Target, a bacterial Smr domain-containing protein: MMNCPVCGNPTNPSRSTCEFCNEPLGKRPAKSKNKPLLRTINIKENLPTATEARERMRKEIQSARQAKIRVIKLIHGYGSSGKGGVLRQKLRHSLRKMEKAGEVEHVMIGEEFHLESEDGRFFLKRYPELTSDSDYNHNNPGITLIALS

Starting antibody Fv, numbered sequentially along each chain: VH: EVQLQESGPSLVKPSQTLSLTCSVTGDSITNQNWSWIRKFPGNKLEYMGYISETGGTYYHPSLKSRISITRDTSKNQYYLQLNSVTTEDTATYYCASANHDVWGAGTTVTVSS VL: DIVLTQSPATLSVTPGDSVSLSCRASQSVEFVLHWYQQKSHESPRLLIKYATQSVSGIPSRFSGSGSGTDFTLSINSVETEDFGMYFCQQQYSSHITFGGGTKLEIK

The site centres on a helical stretch of the target bearing Leu124, Lys125, Pro128, Thr131 and Ser132, flanked by loops carrying Leu115 and Asp133 through His138. Light-chain Phe31 and Tyr92 supply much of the packing, while heavy-chain Asn33 and Asn99 and light-chain Gln91 hydrogen-bond to target Ser132. All structures and binding effects here are computed rather than measured.

The first design combines light-chain F31N and Y92L. Phe31 rests against target Leu115, Leu124, Lys125 and Pro128; Tyr92 also touches Leu115, and its backbone hydrogen-bonds to Tyr136 and Asn137. Predicted affinity drops sharply, and no reliable pose emerges. Removing both rings probably leaves too little nonpolar surface against this patch.

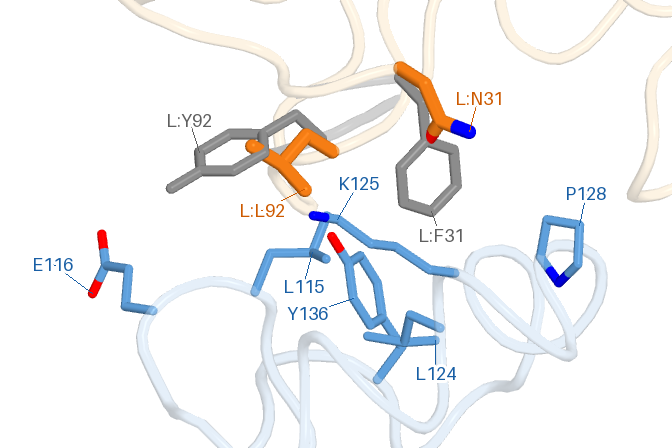
Light-chain F31N and Y92L near target Leu115, Leu124 and Tyr136, with old side chains gray, new ones orange and target residues blue. Only one of the repeated predictions is pictured each time, with dashes for its possible hydrogen bonds; the text counts only contacts that most of the models share.

Light-chain F31L and Y92E replace the same two rings around target Leu115. The computed effect on binding is strongly detrimental, again with no dependable pose. Leucine is greasy but smaller than phenylalanine, and glutamate may sit poorly near target Leu115 and Glu116.

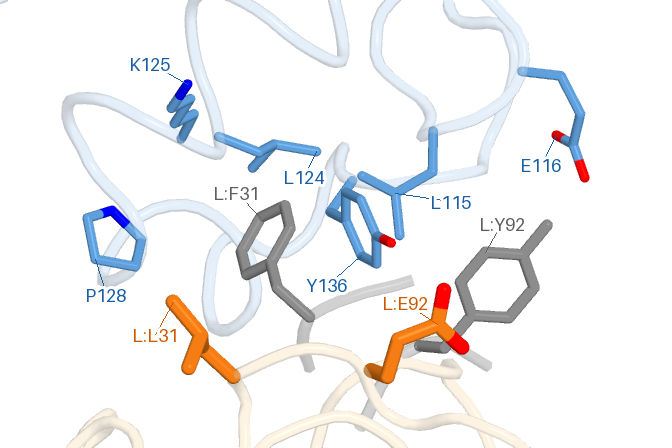
Light-chain F31L and Y92E beside target Leu115, Glu116 and Pro128.

Next come heavy-chain Y50H and G56S with light-chain F31H. Tyr50 grazes target Ser134 and His138, Gly56 has no consistent contact, and Phe31 covers the Leu115 patch. Modelled affinity falls steeply and the placement becomes uncertain. Histidine may be too polar for that patch, though the heavy-chain substitutions could share the blame.

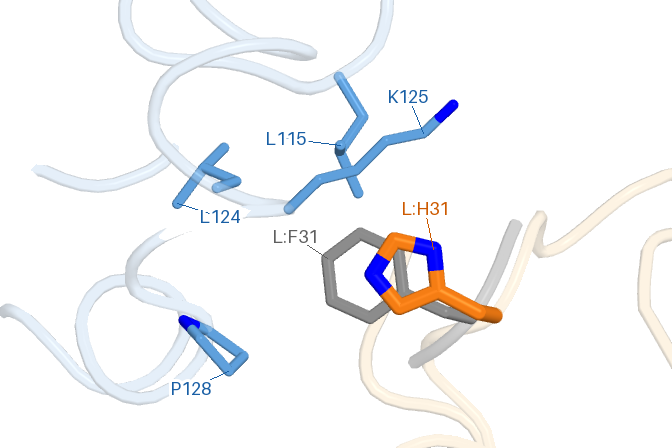
Light-chain F31H among target Leu115, Leu124, Lys125 and Pro128.

Heavy-chain G55K alters a position with no regular contact, and light-chain E30L one that leans on target Leu115. The pair is predicted to be unfavorable for binding. The pose shifts, Leu30 meets Leu115 and Arg121, and Lys55 finds no partner. These contacts do not explain the loss.

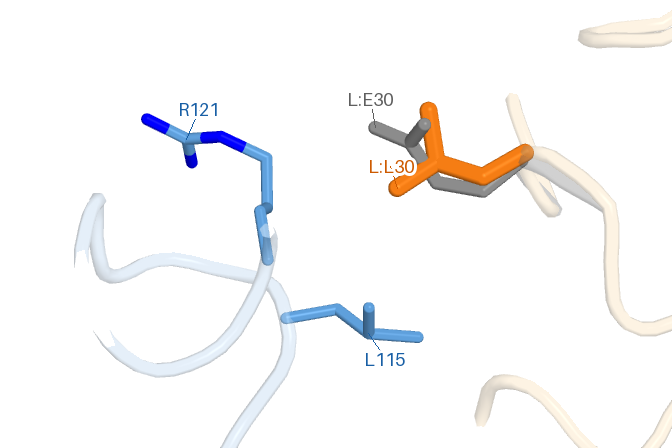
Light-chain E30L beside target Leu115 and Arg121.

Heavy-chain T30R and G56I come with light-chain S93R. Of the old residues, only Ser93 reaches the target, brushing Asn137. The substitutions are expected to weaken the complex greatly, and no convincing pose remains. With so little contact to lose, added bulk or a changed loop shape is a plausible cause.

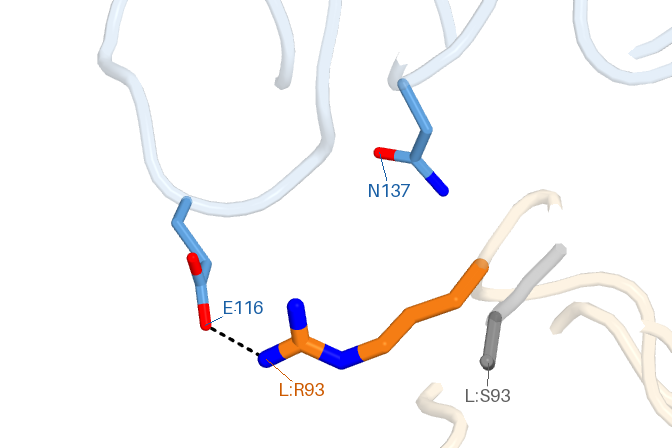
Light-chain S93R near target Glu116 and Asn137.

Heavy-chain A98G trims a residue just touching target Ser132, while light-chain F31Y adds a hydroxyl to the ring against Leu124 and Pro128. Predicted affinity goes far down, leaving the binding mode unresolved. The hydroxyl may be awkward to bury, or glycine may loosen CDR-H3.

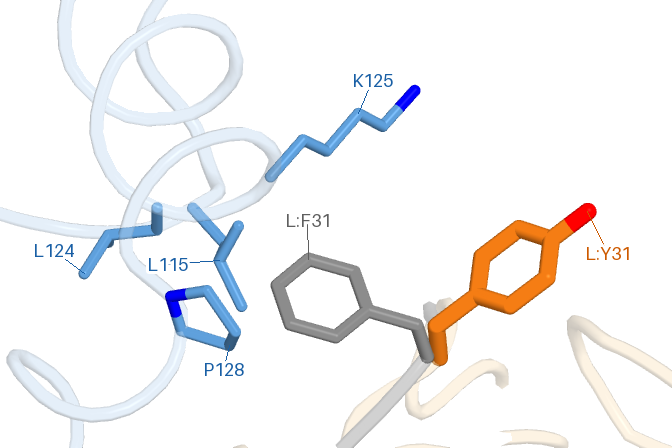
Light-chain F31Y facing target Leu115, Leu124 and Pro128.

Heavy-chain S52N, G55L and G56N all lie in CDR-H2, where Ser52 skims target Ser134 and neither glycine makes a lasting contact. The modelled effect is severely detrimental, with no trustworthy pose. Glycines allow turns that other residues strain to make, so the loop may be distorted.

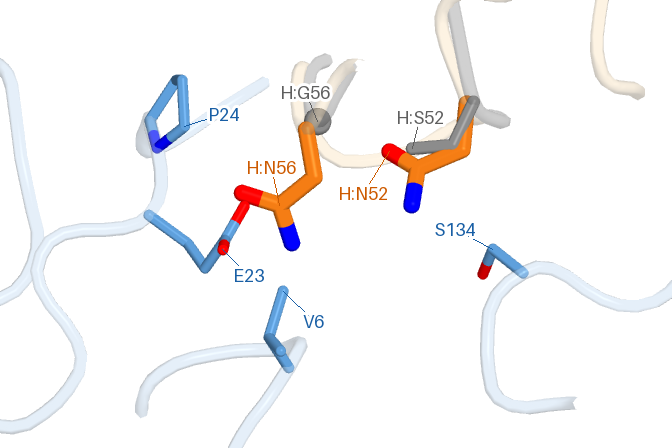
Heavy-chain S52N and G56N with target Val6, Glu23, Pro24 and Ser134.

Heavy-chain T54M and light-chain S93T change a threonine with no persistent contact and the serine at the edge of target Asn137. Computed affinity falls a long way, and the antibody cannot be placed with confidence. The old contacts offer no explanation.

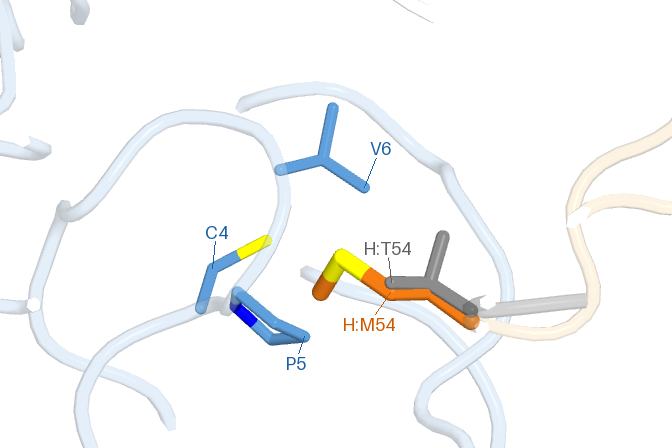
Heavy-chain T54M near target Cys4, Pro5 and Val6.

Heavy-chain N99L and light-chain Q91E alter two hydrogen-bond partners of target Ser132, and light-chain S94Q replaces a serine lightly touching Tyr136, Asn137 and His138. The prediction is highly unfavorable for binding, with no settled pose. A partly buried charge at 91 could be costly, but it cannot be separated from the other changes.

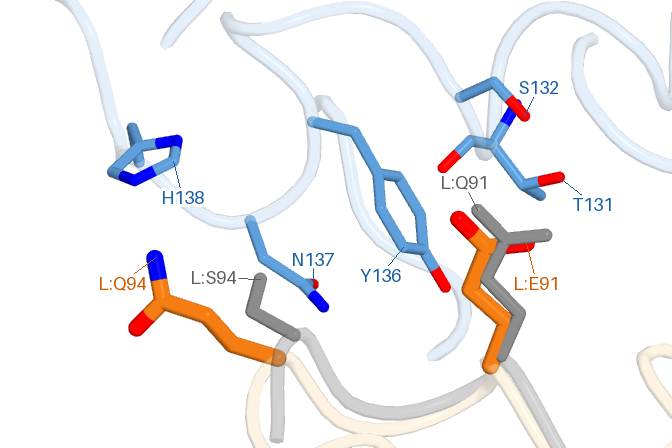
Light-chain Q91E and S94Q along target Ser132, Tyr136, Asn137 and His138.

Heavy-chain N31D, at a position without stable contact, accompanies light-chain S94V at the rim of the target's Tyr136–His138 loop. They are expected to weaken the complex substantially, and the pose is indeterminate. Valine offers that polar loop no side-chain hydrogen bond, though the new charge may also matter.

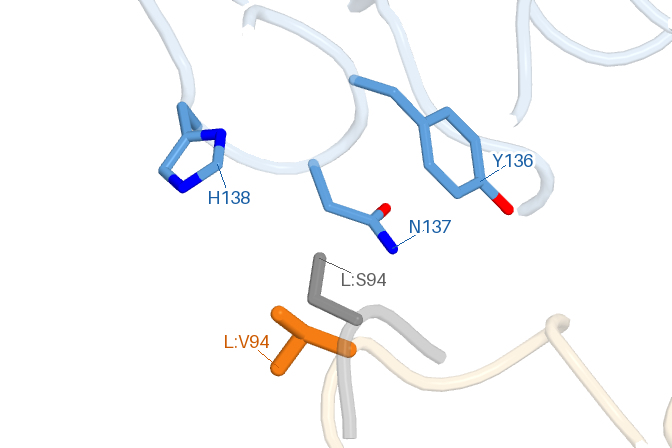
Light-chain S94V beside target Tyr136, Asn137 and His138.

Heavy-chain Y50R and light-chain S94N replace two residues in glancing contact with target His138 and its neighbours. Predicted affinity goes up, and this becomes the working design. In a shifted pose, Asn94 hydrogen-bonds to the backbone of target Asn137, while Arg50 only brushes His138. An amide suits an exposed backbone, so that bond plausibly helps, although neither substitution is tested alone.

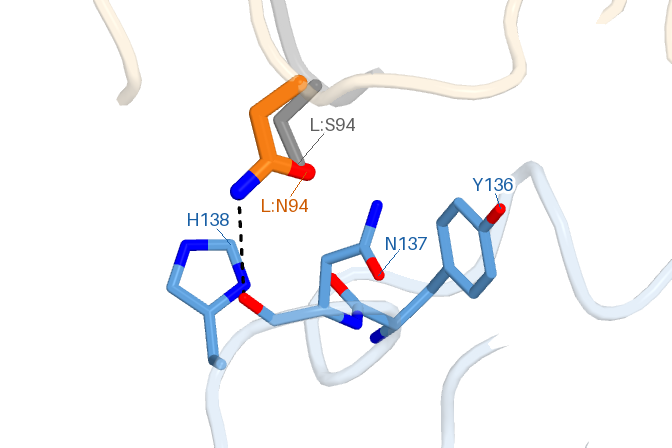
Light-chain S94N beside target Tyr136, Asn137 and His138.

Light-chain Q91M removes the glutamine's hydrogen bond to target Ser132. Its computed effect on binding is favorable, and Met91 joins the working design. It lies loosely against target Thr131, Ser132 and Tyr136, and heavy-chain Asn33 gains a hydrogen bond to Ser134. The glutamine's bond is evidently dispensable; a flexible, uncharged side chain may let the neighbouring residues settle better.

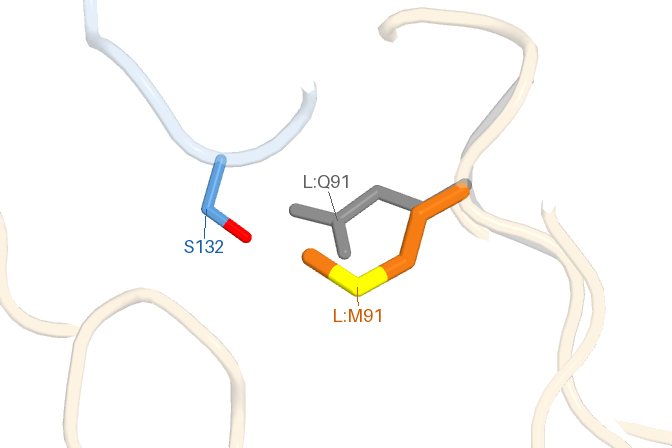
Light-chain Q91M next to target Ser132.

Heavy-chain N99W and light-chain M91R change two residues that now make only light contact around target Ser132. Modelled affinity plunges, and no credible pose is found. A bulky ring and a long charged side chain probably crowd the space around this serine.

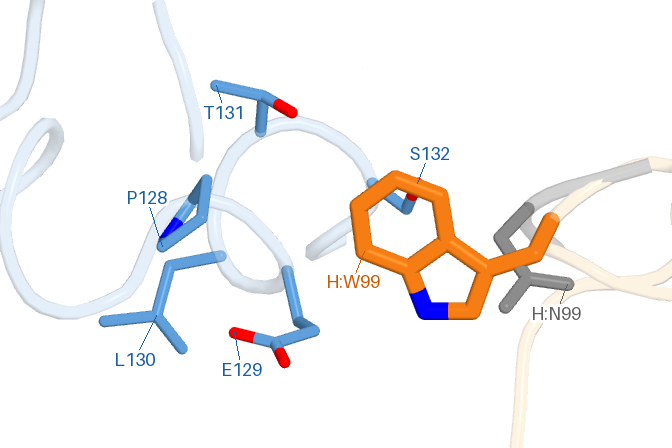
Heavy-chain N99W near target Pro128, Glu129, Thr131 and Ser132.

Light-chain F31L now comes alone, replacing a ring that reaches target Thr131 as well as Leu115, Leu124, Lys125 and Pro128. It is predicted to be very unfavorable for binding, and the pose is lost. Here the responsibility is clear, and it suggests that hydrophobicity is not enough without a broad aromatic face.

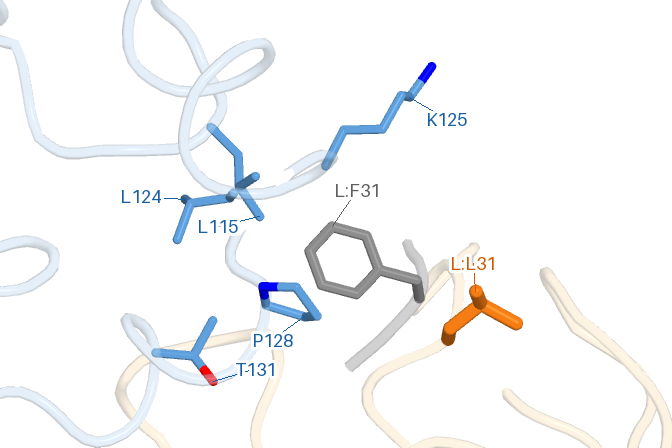
Light-chain F31L among target Leu115, Leu124, Lys125, Pro128 and Thr131.

Light-chain V55A shortens a residue with no sustained contact, and light-chain N94F replaces the amide bonded to the backbone of target Asn137. The pair is expected to weaken the complex considerably. Phe94 stacks against Asn137 and His138, and heavy-chain Glu53 gains a salt bridge to target Lys73, while Ala55 stays out of contact. These gains apparently do not repay the lost hydrogen bond, though V55A may contribute.

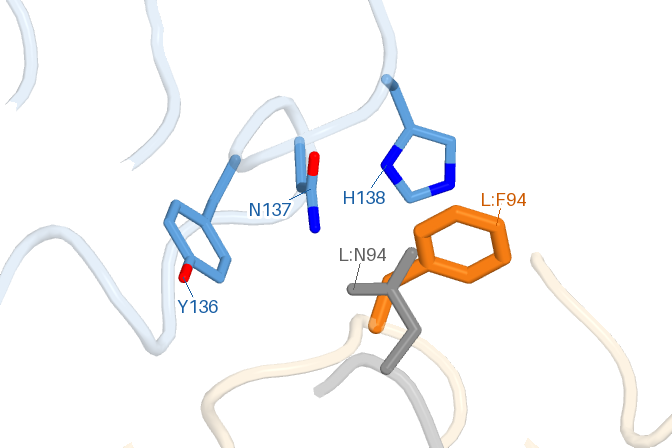
Light-chain N94F against target Tyr136, Asn137 and His138.

Heavy-chain D101E comes with light-chain E30L and F31W. Asp101 has no steady partner, Glu30 touches target Leu115 and now forms a salt bridge with Arg121, and Phe31 spans the patch from Leu115 to Thr131. Predicted affinity goes up, and all three enter the working design. Trp31 contacts the same residues as phenylalanine did, Leu30 keeps Leu115 without the salt bridge, and Glu101 makes no regular contact. The larger ring may cover the patch more fully, but none of the three can be credited alone.

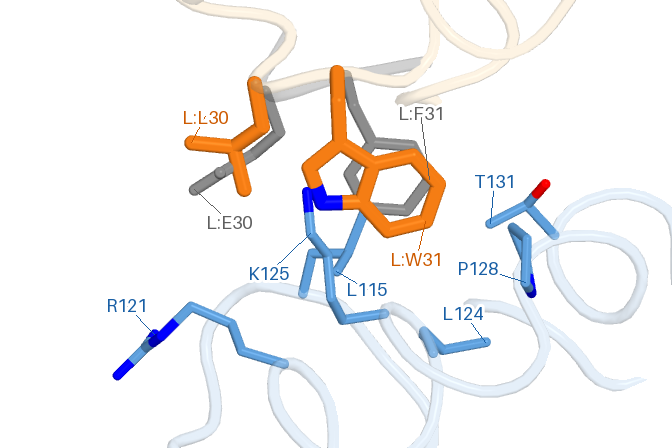
Light-chain F31W and E30L with target Leu115, Arg121, Leu124 and Pro128.

This is the best design overall, with a confidently modelled interface and predicted binding far better than at the start. It carries heavy-chain Y50R and D101E and light-chain E30L, F31W, Q91M and S94N.

Final sequence: VH: EVQLQESGPSLVKPSQTLSLTCSVTGDSITNQNWSWIRKFPGNKLEYMGRISETGGTYYHPSLKSRISITRDTSKNQYYLQLNSVTTEDTATYYCASANHEVWGAGTTVTVSS VL: DIVLTQSPATLSVTPGDSVSLSCRASQSVLWVLHWYQQKSHESPRLLIKYATQSVSGIPSRFSGSGSGTDFTLSINSVETEDFGMYFCQQMYSNHITFGGGTKLEIK

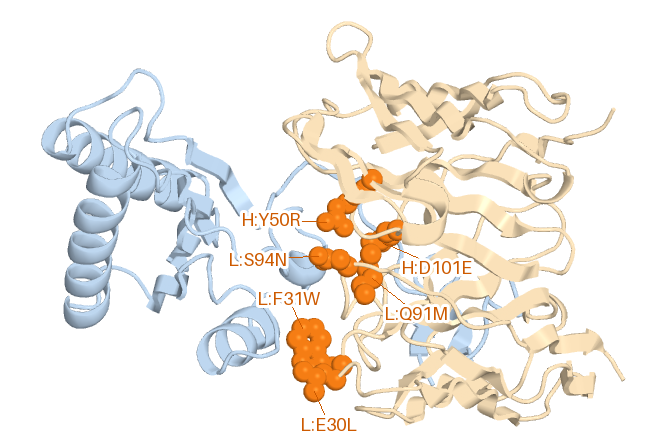
The whole final complex, with the target pale blue, the binder pale orange and side chains that differ from the start as orange spheres.

The predictions favor a broad aromatic at light-chain 31, tryptophan or phenylalanine, over target Leu115, Leu124, Lys125, Pro128 and Thr131. Leucine there fails on its own, and asparagine, histidine and tyrosine appear only in losing combinations. Light-chain Leu30, Val32 and Tyr50 surround this contact. Light-chain Tyr92, which touches Leu115 and bonds to Glu116, Tyr136 and Asn137, seems worth keeping, though it is never changed alone.

Along the target's polar loop, the favored residues are hydrogen-bonding ones: light-chain Asn94 for Asn137 and His138, heavy-chain Asn33 for Ser132 and Ser134, and heavy-chain Arg50, which in the final model bonds to His138. Light-chain 91 does better with methionine than glutamine. The light chain also meets target Pro13, Ser14, Ser16, Lys27 and Pro29, mostly through its framework, but no substitution tests those contacts.

On the weaker evidence of combined substitutions, the predictions argue against charge at light-chain 91, nonpolar side chains at light-chain 94 or heavy-chain 99, and replacing light-chain Ser93 or heavy-chain Gly55 and Gly56.